# Side chains at the interface of a GbsR minibinder

The starting design is a helical minibinder of 66 residues. Its target is GbsR, a MarR-family DNA-binding transcriptional regulator from Microbacteriaceae.

Target sequence: MTPEANRLVEAFADAGFPRMPAAALVAVLTSESSALTAAELATELEVSPAAVSGAVRYLQTVGMMTRQRVAGDRRYVYELPEHAWYAASVNNQALYERLASVAETTAASLDVPAARERVLDMAGFFRFVQRRIPDLLDEWNAQRS

Starting binder sequence: ESRAFREALRFLQRNGFFDDDFVDLAREYYEGDEGEREFLREFVELFEADDDEEYAEFFRELLRRL

The predicted pose of the binder on its target:
């Protein structure tokens, strides 16, 4: 990959995204075809088939990669689904919901009122963000049209 | 190729980790006894990183038989 593409990978990693999945995602994003086979990913990333399998499995699980059968071929191509950023946002929504829920339970067990209030404030913020994600995505999609 | 290697490929395919093209790619990439050991080691590491201990132990056992 180019130095510029590698900088994007590092930005994803710095944000907490696993590096090998980030590299696979960036390889697809920056490719001419916007779709790569397993062999092309292995070549582009200079990694083993096992590493590619782990990376694309992660991306598929979080909704940021799909595979399509190449017509007349046994091979699959891996590509970004049309609604990848929505899927990524839904996954973050589940994370925020879990954090808020655990925080609320934790706060109920705290004896110090100031600590309880700080934890509940954090939970309230995560629930606020969680509720607003669908509206933000609707706004984004309206701008793209 | 060894029985352990074929068993690993079948396991990965059945459990959704490999499609037919990954099976073909692995057969081309992991050549000979050392290639097959590398393959099994890599999956032990991948499953350990994912906390999939049952899968990791399965691949460790295949590696011991190889």
């Amino acid at each position: 990959m180019t130095p510029e593409a590698n900088r994007l990978v590092e930005a994803f990693a710095d944000a907490g995204f696993p590096r090998m999945p980030a590299a696979a995602l960036v390889a697809v994003l920056t490719s001419e075809s916007s779709a790569l086979t397993a062999a092309e990913l292995a070549t582009e990333l200079e990694v083993s088939p096992a590493a590619v399998s782990g990376a694309v499995r992660y991306l598929q699980t979080v909704g940021m990669m799909t595979r399509q059968r190449v017509a007349g071929d046994r091979r699959y191509v891996y590509e970004l689904p049309e609604h990848a950023w929505y899927a990524a946002s839904v996954n973050n929504q589940a994370l925020y919901e879990r954090l808020a829920s655990v925080a609320e339970t934790t706060a109920a067990s705290l004896d110090v009122p100031a600590a309880r209030e700080r934890v509940l404030d954090m939970a309230g913020f995560f629930r606020f963000v969680q509720r607003r994600i669908p509206d933000l995505l609707d706004e984004w999609n309206a701008q793209r049209s | 190729e060894s029985r352990a290697f074929r068993e690993a490929l079948r396991f990965l395919q059945r459990n959704g980790f490999f499609d037919d093209d990954f099976v073909d790619l692995a057969r081309e990439y992991y050549e000979g006894d050392e290639g097959e050991r590398e393959f099994l080691r890599e999956f032990v590491e991948l499953f350990e990183a994912d906390d999939d201990e049952e899968y990791a132990e399965f691949f460790r056992e295949l590696l011991r038989r190889l």

The binder's second and third helices lie around the target's Pro49, Ala50 and Ser53, with the second also reaching Ala38 and Ala39. At the edges, binder aspartates pair with the target's Arg57, Arg67 and Arg74. All structures and outcomes here come from computational prediction, and none has been tested experimentally.

Each candidate changes the running best, which at first is the starting design.

## Aspartate 19 to methionine, leucine 25 to valine

Binder Asp19 forms a salt bridge with the target's Arg67 and contacts Tyr76 and Tyr78, while binder Leu25 rests on the target's Ala38, Ala39 and Pro49. What happens when both change?

Result: A large predicted loss, with no reliable placement of the binder. Either the missing charge or the shorter side chain could be responsible.

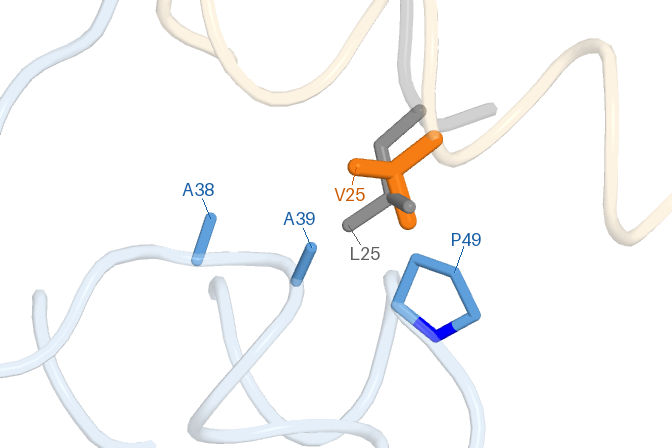
Leucine 25 to valine, with the old side chain gray, the new one orange and target residues Ala38, Ala39 and Pro49 blue. Only one of the repeated predictions is pictured each time, with dashes for its possible hydrogen bonds; the description keeps to bonds found in a majority of the models.

## Glutamate 42 to arginine

Binder Glu42 hydrogen-bonds to the target's Ser48 and touches Ala50. How does the opposite charge fare?

Result: The candidate scores far below the running best and has no dependable pose. Arginine probably cannot replace glutamate as a hydrogen-bond acceptor for the serine.

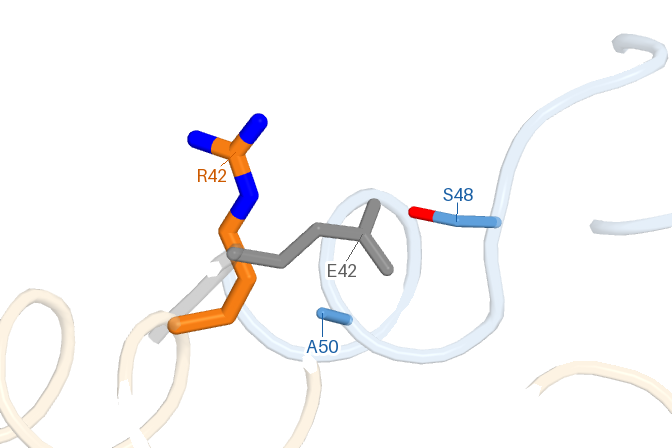
Glutamate 42 to arginine beside target Ser48 and Ala50.

## Phenylalanine 22 to tyrosine

Binder Phe22 lies against the target's Ala38, Val52, Ser53 and Tyr78. What does adding a hydroxyl do?

Result: The modelled interaction gets weaker, although tyrosine keeps those contacts and adds a hydrogen bond to Tyr78. Burying a polar group in this largely nonpolar patch may cost more than the bond returns.

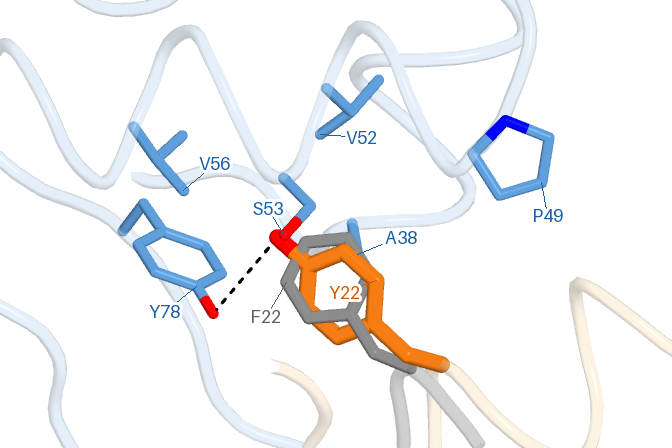
Phenylalanine 22 to tyrosine among target Ala38, Val52, Ser53 and Tyr78.

## Phenylalanine 18 to leucine

Phe18, in a binder loop, sits against the target's Ser53. What follows from a smaller hydrophobic residue?

Result: The modelled interface deteriorates. Leucine only grazes Ser53, and the ring may also have helped shape the loop.

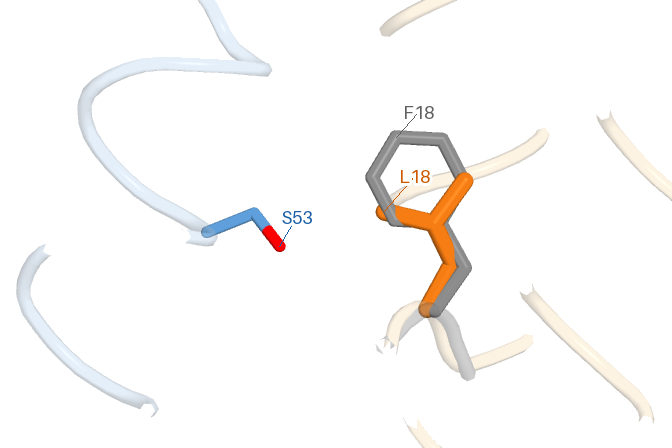
Phenylalanine 18 to leucine near target Ser53.

## Phenylalanine 22 to methionine, glutamate 42 to leucine

Binder Phe22 covers the patch around the target's Val52, and binder Glu42 bonds to the target's Ser48. How do two aliphatic replacements perform?

Result: The predicted loss is large, and the binder's position becomes uncertain. Leucine cannot bond to Ser48, but this candidate alone cannot separate the two substitutions.

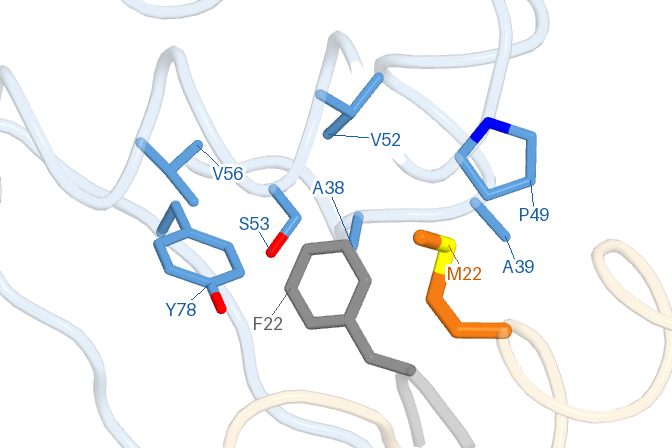
Phenylalanine 22 to methionine near target Ala38, Pro49, Val52 and Tyr78.

## Phenylalanine 22 to methionine

What if only binder Phe22 changes, giving up its ring against the target's Ala38, Val52, Ser53 and Tyr78?

Result: A predicted gain, and Met22 is carried forward. It keeps Ala38 and Val52 and reaches Pro49, probably because a flexible chain follows this surface better. Nearby, binder Asp19 trades its Arg67 salt bridge for a hydrogen bond to the target's Tyr76 backbone, and the backbone of binder Gly16 takes up Arg67. This points to the Glu42 substitution as the previous candidate's problem.

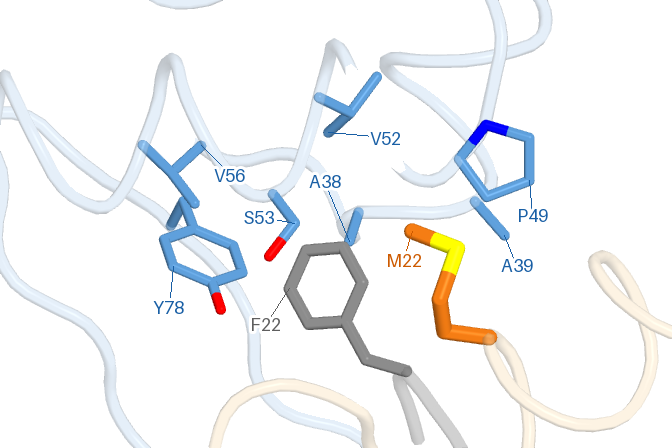
Phenylalanine 22 to methionine alone, with target Ala38, Pro49, Val52 and Ser53.

## Phenylalanine 17 to tryptophan, glutamate 54 to aspartate

Binder Phe17 leans on the target's Arg57, whereas binder Glu54, in the fourth helix, has no lasting target contact. What comes of enlarging one and shortening the other?

Result: The modelled interface improves, and both substitutions stay. Trp17 spans the target's Ser53 and Arg57, while Asp54 remains out of contact. A broad indole suits packing against arginine and is the likelier contributor, though neither substitution is tested alone.

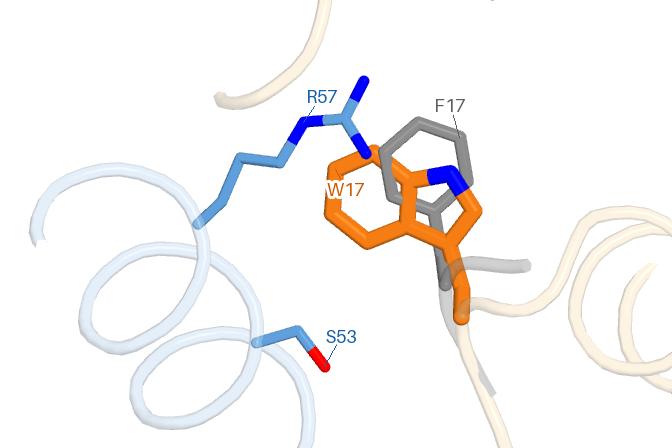
Phenylalanine 17 to tryptophan beside target Ser53 and Arg57.

## Leucine 46 to valine

Binder Leu46 now meets the target's Ser53 and Gly54. What is the effect of one carbon fewer?

Result: This candidate scores above the running best and replaces it. Val46 sits on the target's Ala50 and Gly54, while binder Met22 gains Ala39 and binder Ala26 gains Pro49. A compact side chain plausibly lets the helices settle closer to these small residues.

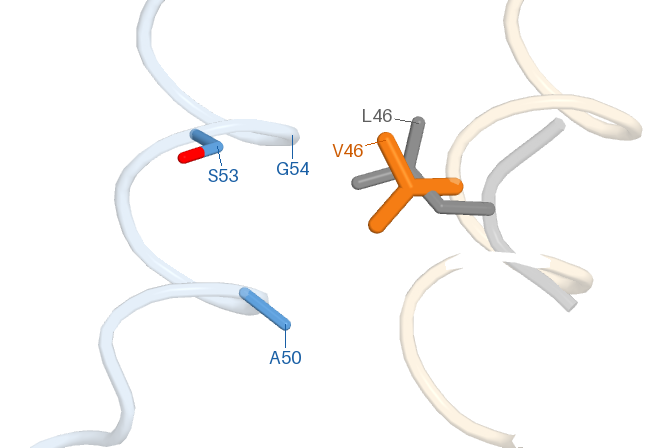
Leucine 46 to valine facing target Ala50, Ser53 and Gly54.

## Tyrosine 30 to leucine

Binder Tyr30 presses on the target's Pro49 and hydrogen-bonds to the Ala50 backbone. How does leucine compare?

Result: The modelled interaction gets much weaker. Leu30 makes no persistent target contact, presumably because it lacks both the ring's reach and the hydroxyl.

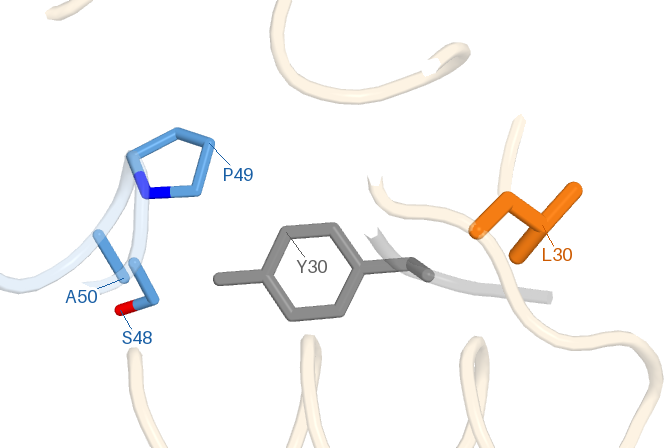
Tyrosine 30 to leucine near target Ser48, Pro49 and Ala50.

## Tyrosine 29 to threonine

Binder Tyr29 stretches across the target's Val47, Ser48 and Pro49. What does a small hydroxyl-bearing residue do here?

Result: It brings a large predicted loss. Thr29 touches only Pro49, apparently too short to cover the rest. The binder loop around Gly16 also changes partners, releasing the target's Arg67 and bonding to Arg57.

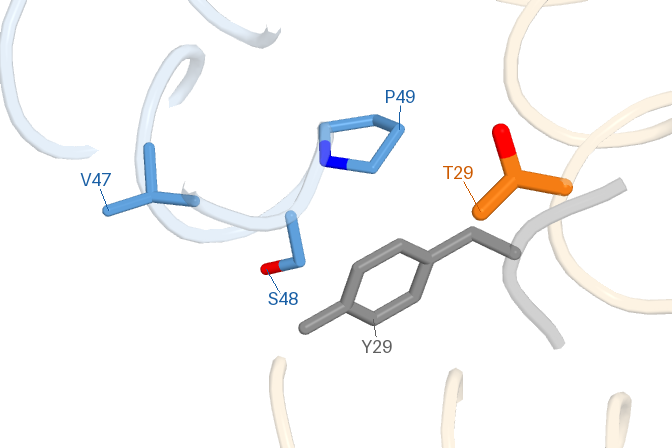
Tyrosine 29 to threonine beside target Val47, Ser48 and Pro49.

## Phenylalanine 43 to methionine, aspartate 50 to glutamine

Binder Phe43 contacts the target's Ala50 and Ser53, and binder Asp50 lies against the target's Arg57. What if the ring and the charge both go?

Result: The pair scores far below the running best. Met43 retains only Ala50, and binder residues Trp17, Met22 and Val46 each lose a contact. Gln50 keeps Arg57 and adds a hydrogen bond to the target's Gly54 backbone. Looser packing may explain the loss, but neither substitution can be singled out.

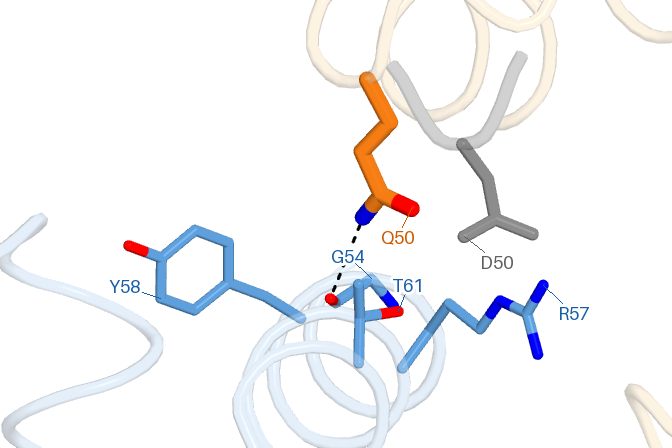
Aspartate 50 to glutamine near target Gly54, Arg57, Tyr58 and Thr61.

## Methionine 22 to glutamine

Binder Met22 now nestles against the target's Ala38, Ala39 and Pro49. How does a polar chain of similar length behave?

Result: The modelled interface deteriorates sharply. Gln22 holds only Ala38, and binder Asp19 and Asp21 lose interactions with the target's Arg75. An amide seems poorly matched to this nonpolar patch.

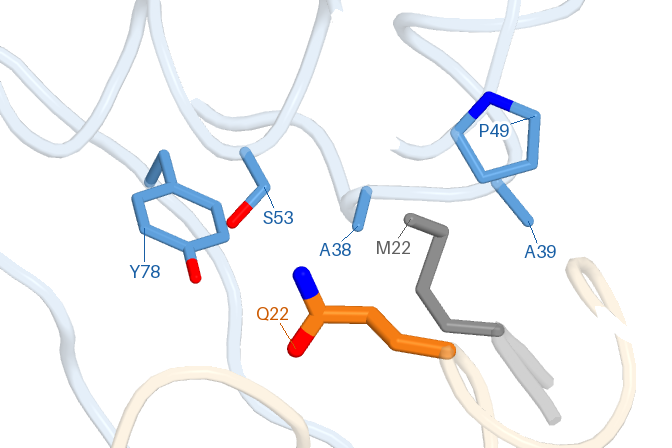
Methionine 22 to glutamine near target Ala38, Ala39 and Pro49.

## Tyrosine 29 to phenylalanine

The ring of binder Tyr29 covers the target's Val47, Ser48 and Pro49. What happens when just its hydroxyl is removed?

Result: A large predicted loss, with no trustworthy pose. Tyr29 shows no hydrogen bond to the target, so its contacts do not explain this. Given the threonine result, both ring and hydroxyl appear to matter.

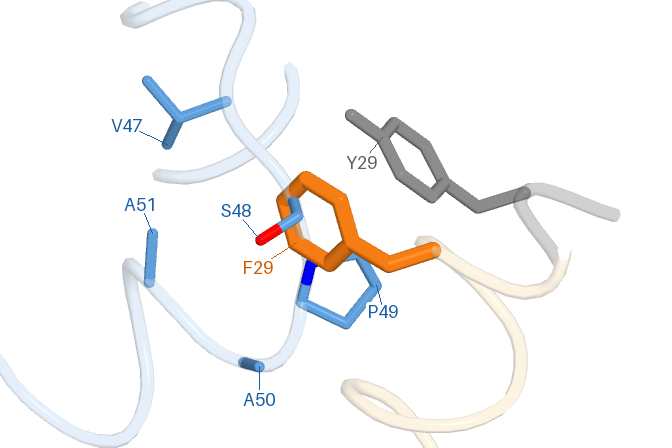
Tyrosine 29 to phenylalanine, overlaid on the earlier design's pose, with target Val47, Ser48 and Pro49.

## Methionine 22 to isoleucine

What if binder Met22, on the target's Ala38, Ala39 and Pro49, becomes a branched hydrophobic residue?

Result: The modelled interaction becomes far weaker. The binder shifts, and Ile22 meets the target's Ser53 in place of those partners. Hydrophobicity alone seems insufficient, and branching near the backbone may prevent the fit that methionine achieves.

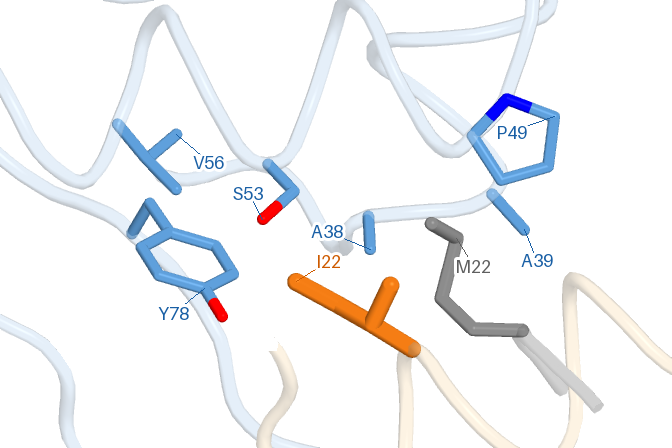
Methionine 22 to isoleucine among target Ala38, Ala39, Pro49 and Ser53.

## Aspartate 21 to alanine

Binder Asp21 touches the target's Arg75 and forms a salt bridge with it. What does trimming it to a methyl group do?

Result: The candidate scores below the running best. Ala21 still touches Arg75, but the salt bridge is gone, as is binder Ala26's contact with the target's Pro49. The charge pair probably helps anchor the second helix.

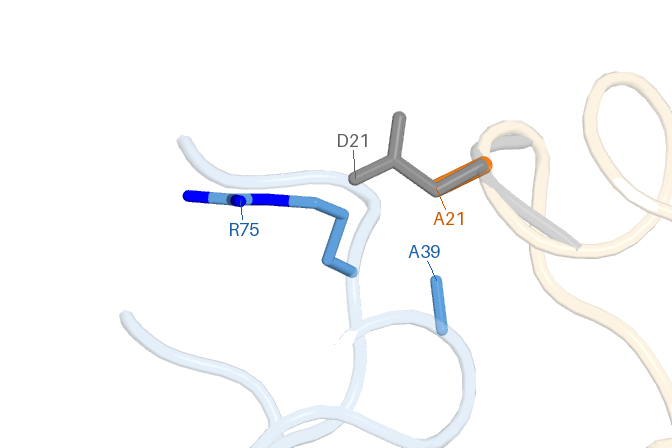
Aspartate 21 to alanine near target Ala39 and Arg75.

## Valine 46 to alanine

Binder Val46 sits on the target's Ala50 and Gly54. What comes of shrinking it further?

Result: The predicted loss is large, and no convincing pose emerges. Alanine likely leaves a gap, making valine the best fit of the three sizes tried.

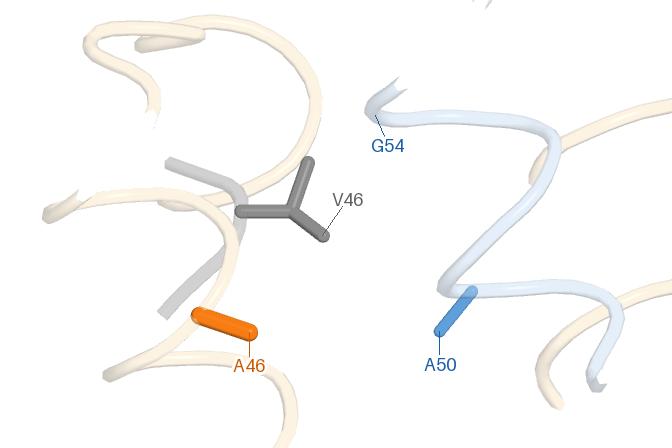
Valine 46 to alanine, overlaid on the earlier design's pose, facing target Ala50 and Gly54.

## Aspartate 50 to tyrosine

Binder Asp50 rests against the target's Arg57. How does an aromatic side chain fare there?

Result: The modelled interaction weakens. Tyr50 leaves Arg57, contacts the target's Gly54 and Tyr58, and bonds to the Gly54 backbone, while binder Ala26 and Val46 each lose a contact. As with glutamine, the new bond may not repay the lost charge and disturbed packing.

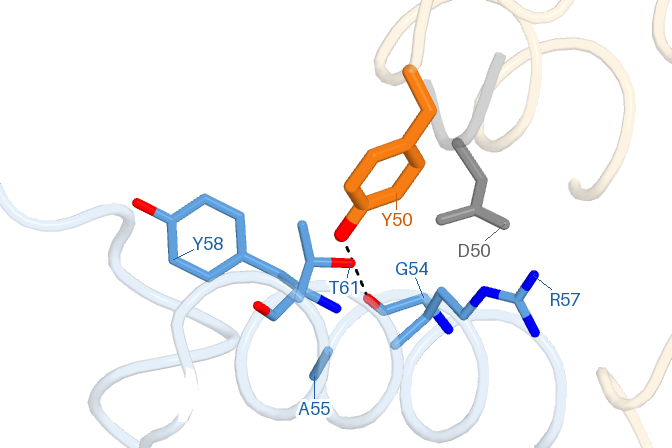
Aspartate 50 to tyrosine near target Gly54, Arg57 and Tyr58.

## Phenylalanine 18 to leucine, with Trp17 alongside

In the running best, binder Phe18 only brushes the target's Pro49, Ser53 and Tyr76. What does leucine do in this setting?

Result: Again a predicted loss. Leu18 skims Ser53, and the loop's bonds rearrange, with binder Gly16 moving from the target's Arg67 to Arg57. The ring may therefore support the loop despite making little direct contact.

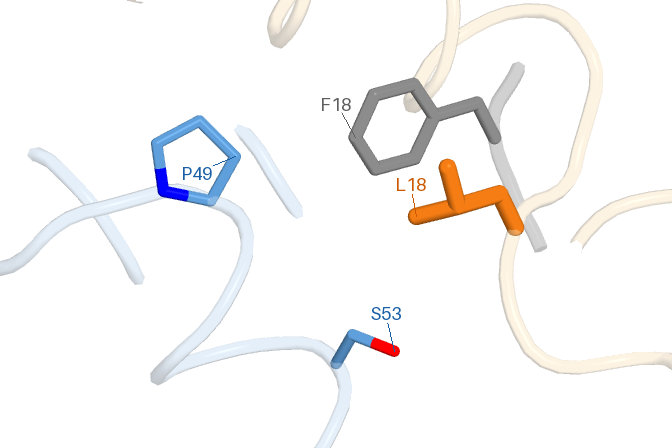
Phenylalanine 18 to leucine near target Pro49 and Ser53.

## What this target wants from a binder

The best design overall carries Trp17, Met22, Val46 and Asp54. It scores far above the starting design, and its interface is predicted with confidence.

Final binder sequence: ESRAFREALRFLQRNGWFDDDMVDLAREYYEGDEGEREFLREFVEVFEADDDEDYAEFFRELLRRL

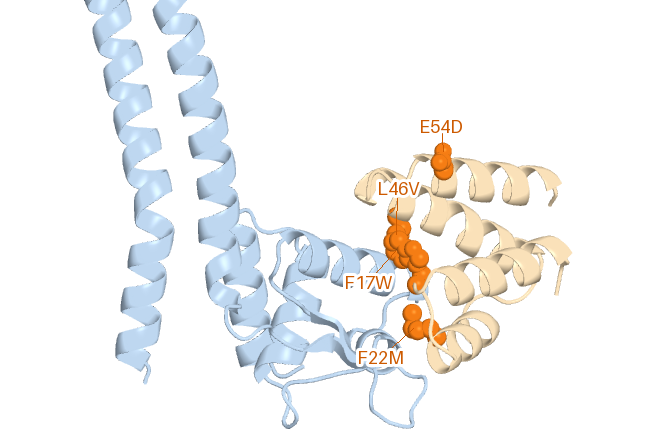
The final complex, with the target pale blue, the binder pale orange and side chains that differ from the start as orange spheres.

The predictions favor closely fitted nonpolar side chains against the target's small residues. These are flexible methionine at binder position 22, against Ala38, Ala39 and Pro49, and compact valine at 46, against Ala50 and Gly54. They also favor tyrosines at binder positions 29 and 30 around the target's Pro49, and phenylalanine at 18. Binder Trp17, Asp19, Leu25 and Phe43 contribute contacts too, although their evidence comes from paired substitutions.

Acidic residues are preferred at binder position 42 for the target's Ser48, at 21 for Arg75 and at 50 beside Arg57.

The predictions argue against polar or branched residues at binder position 22, alanine at 46, and replacing Glu42 or either tyrosine. They also caution against pursuing an extra hydrogen bond for its own sake, since those made by binder Tyr22, Gln50 and Tyr50 all come in candidates that score below the running best.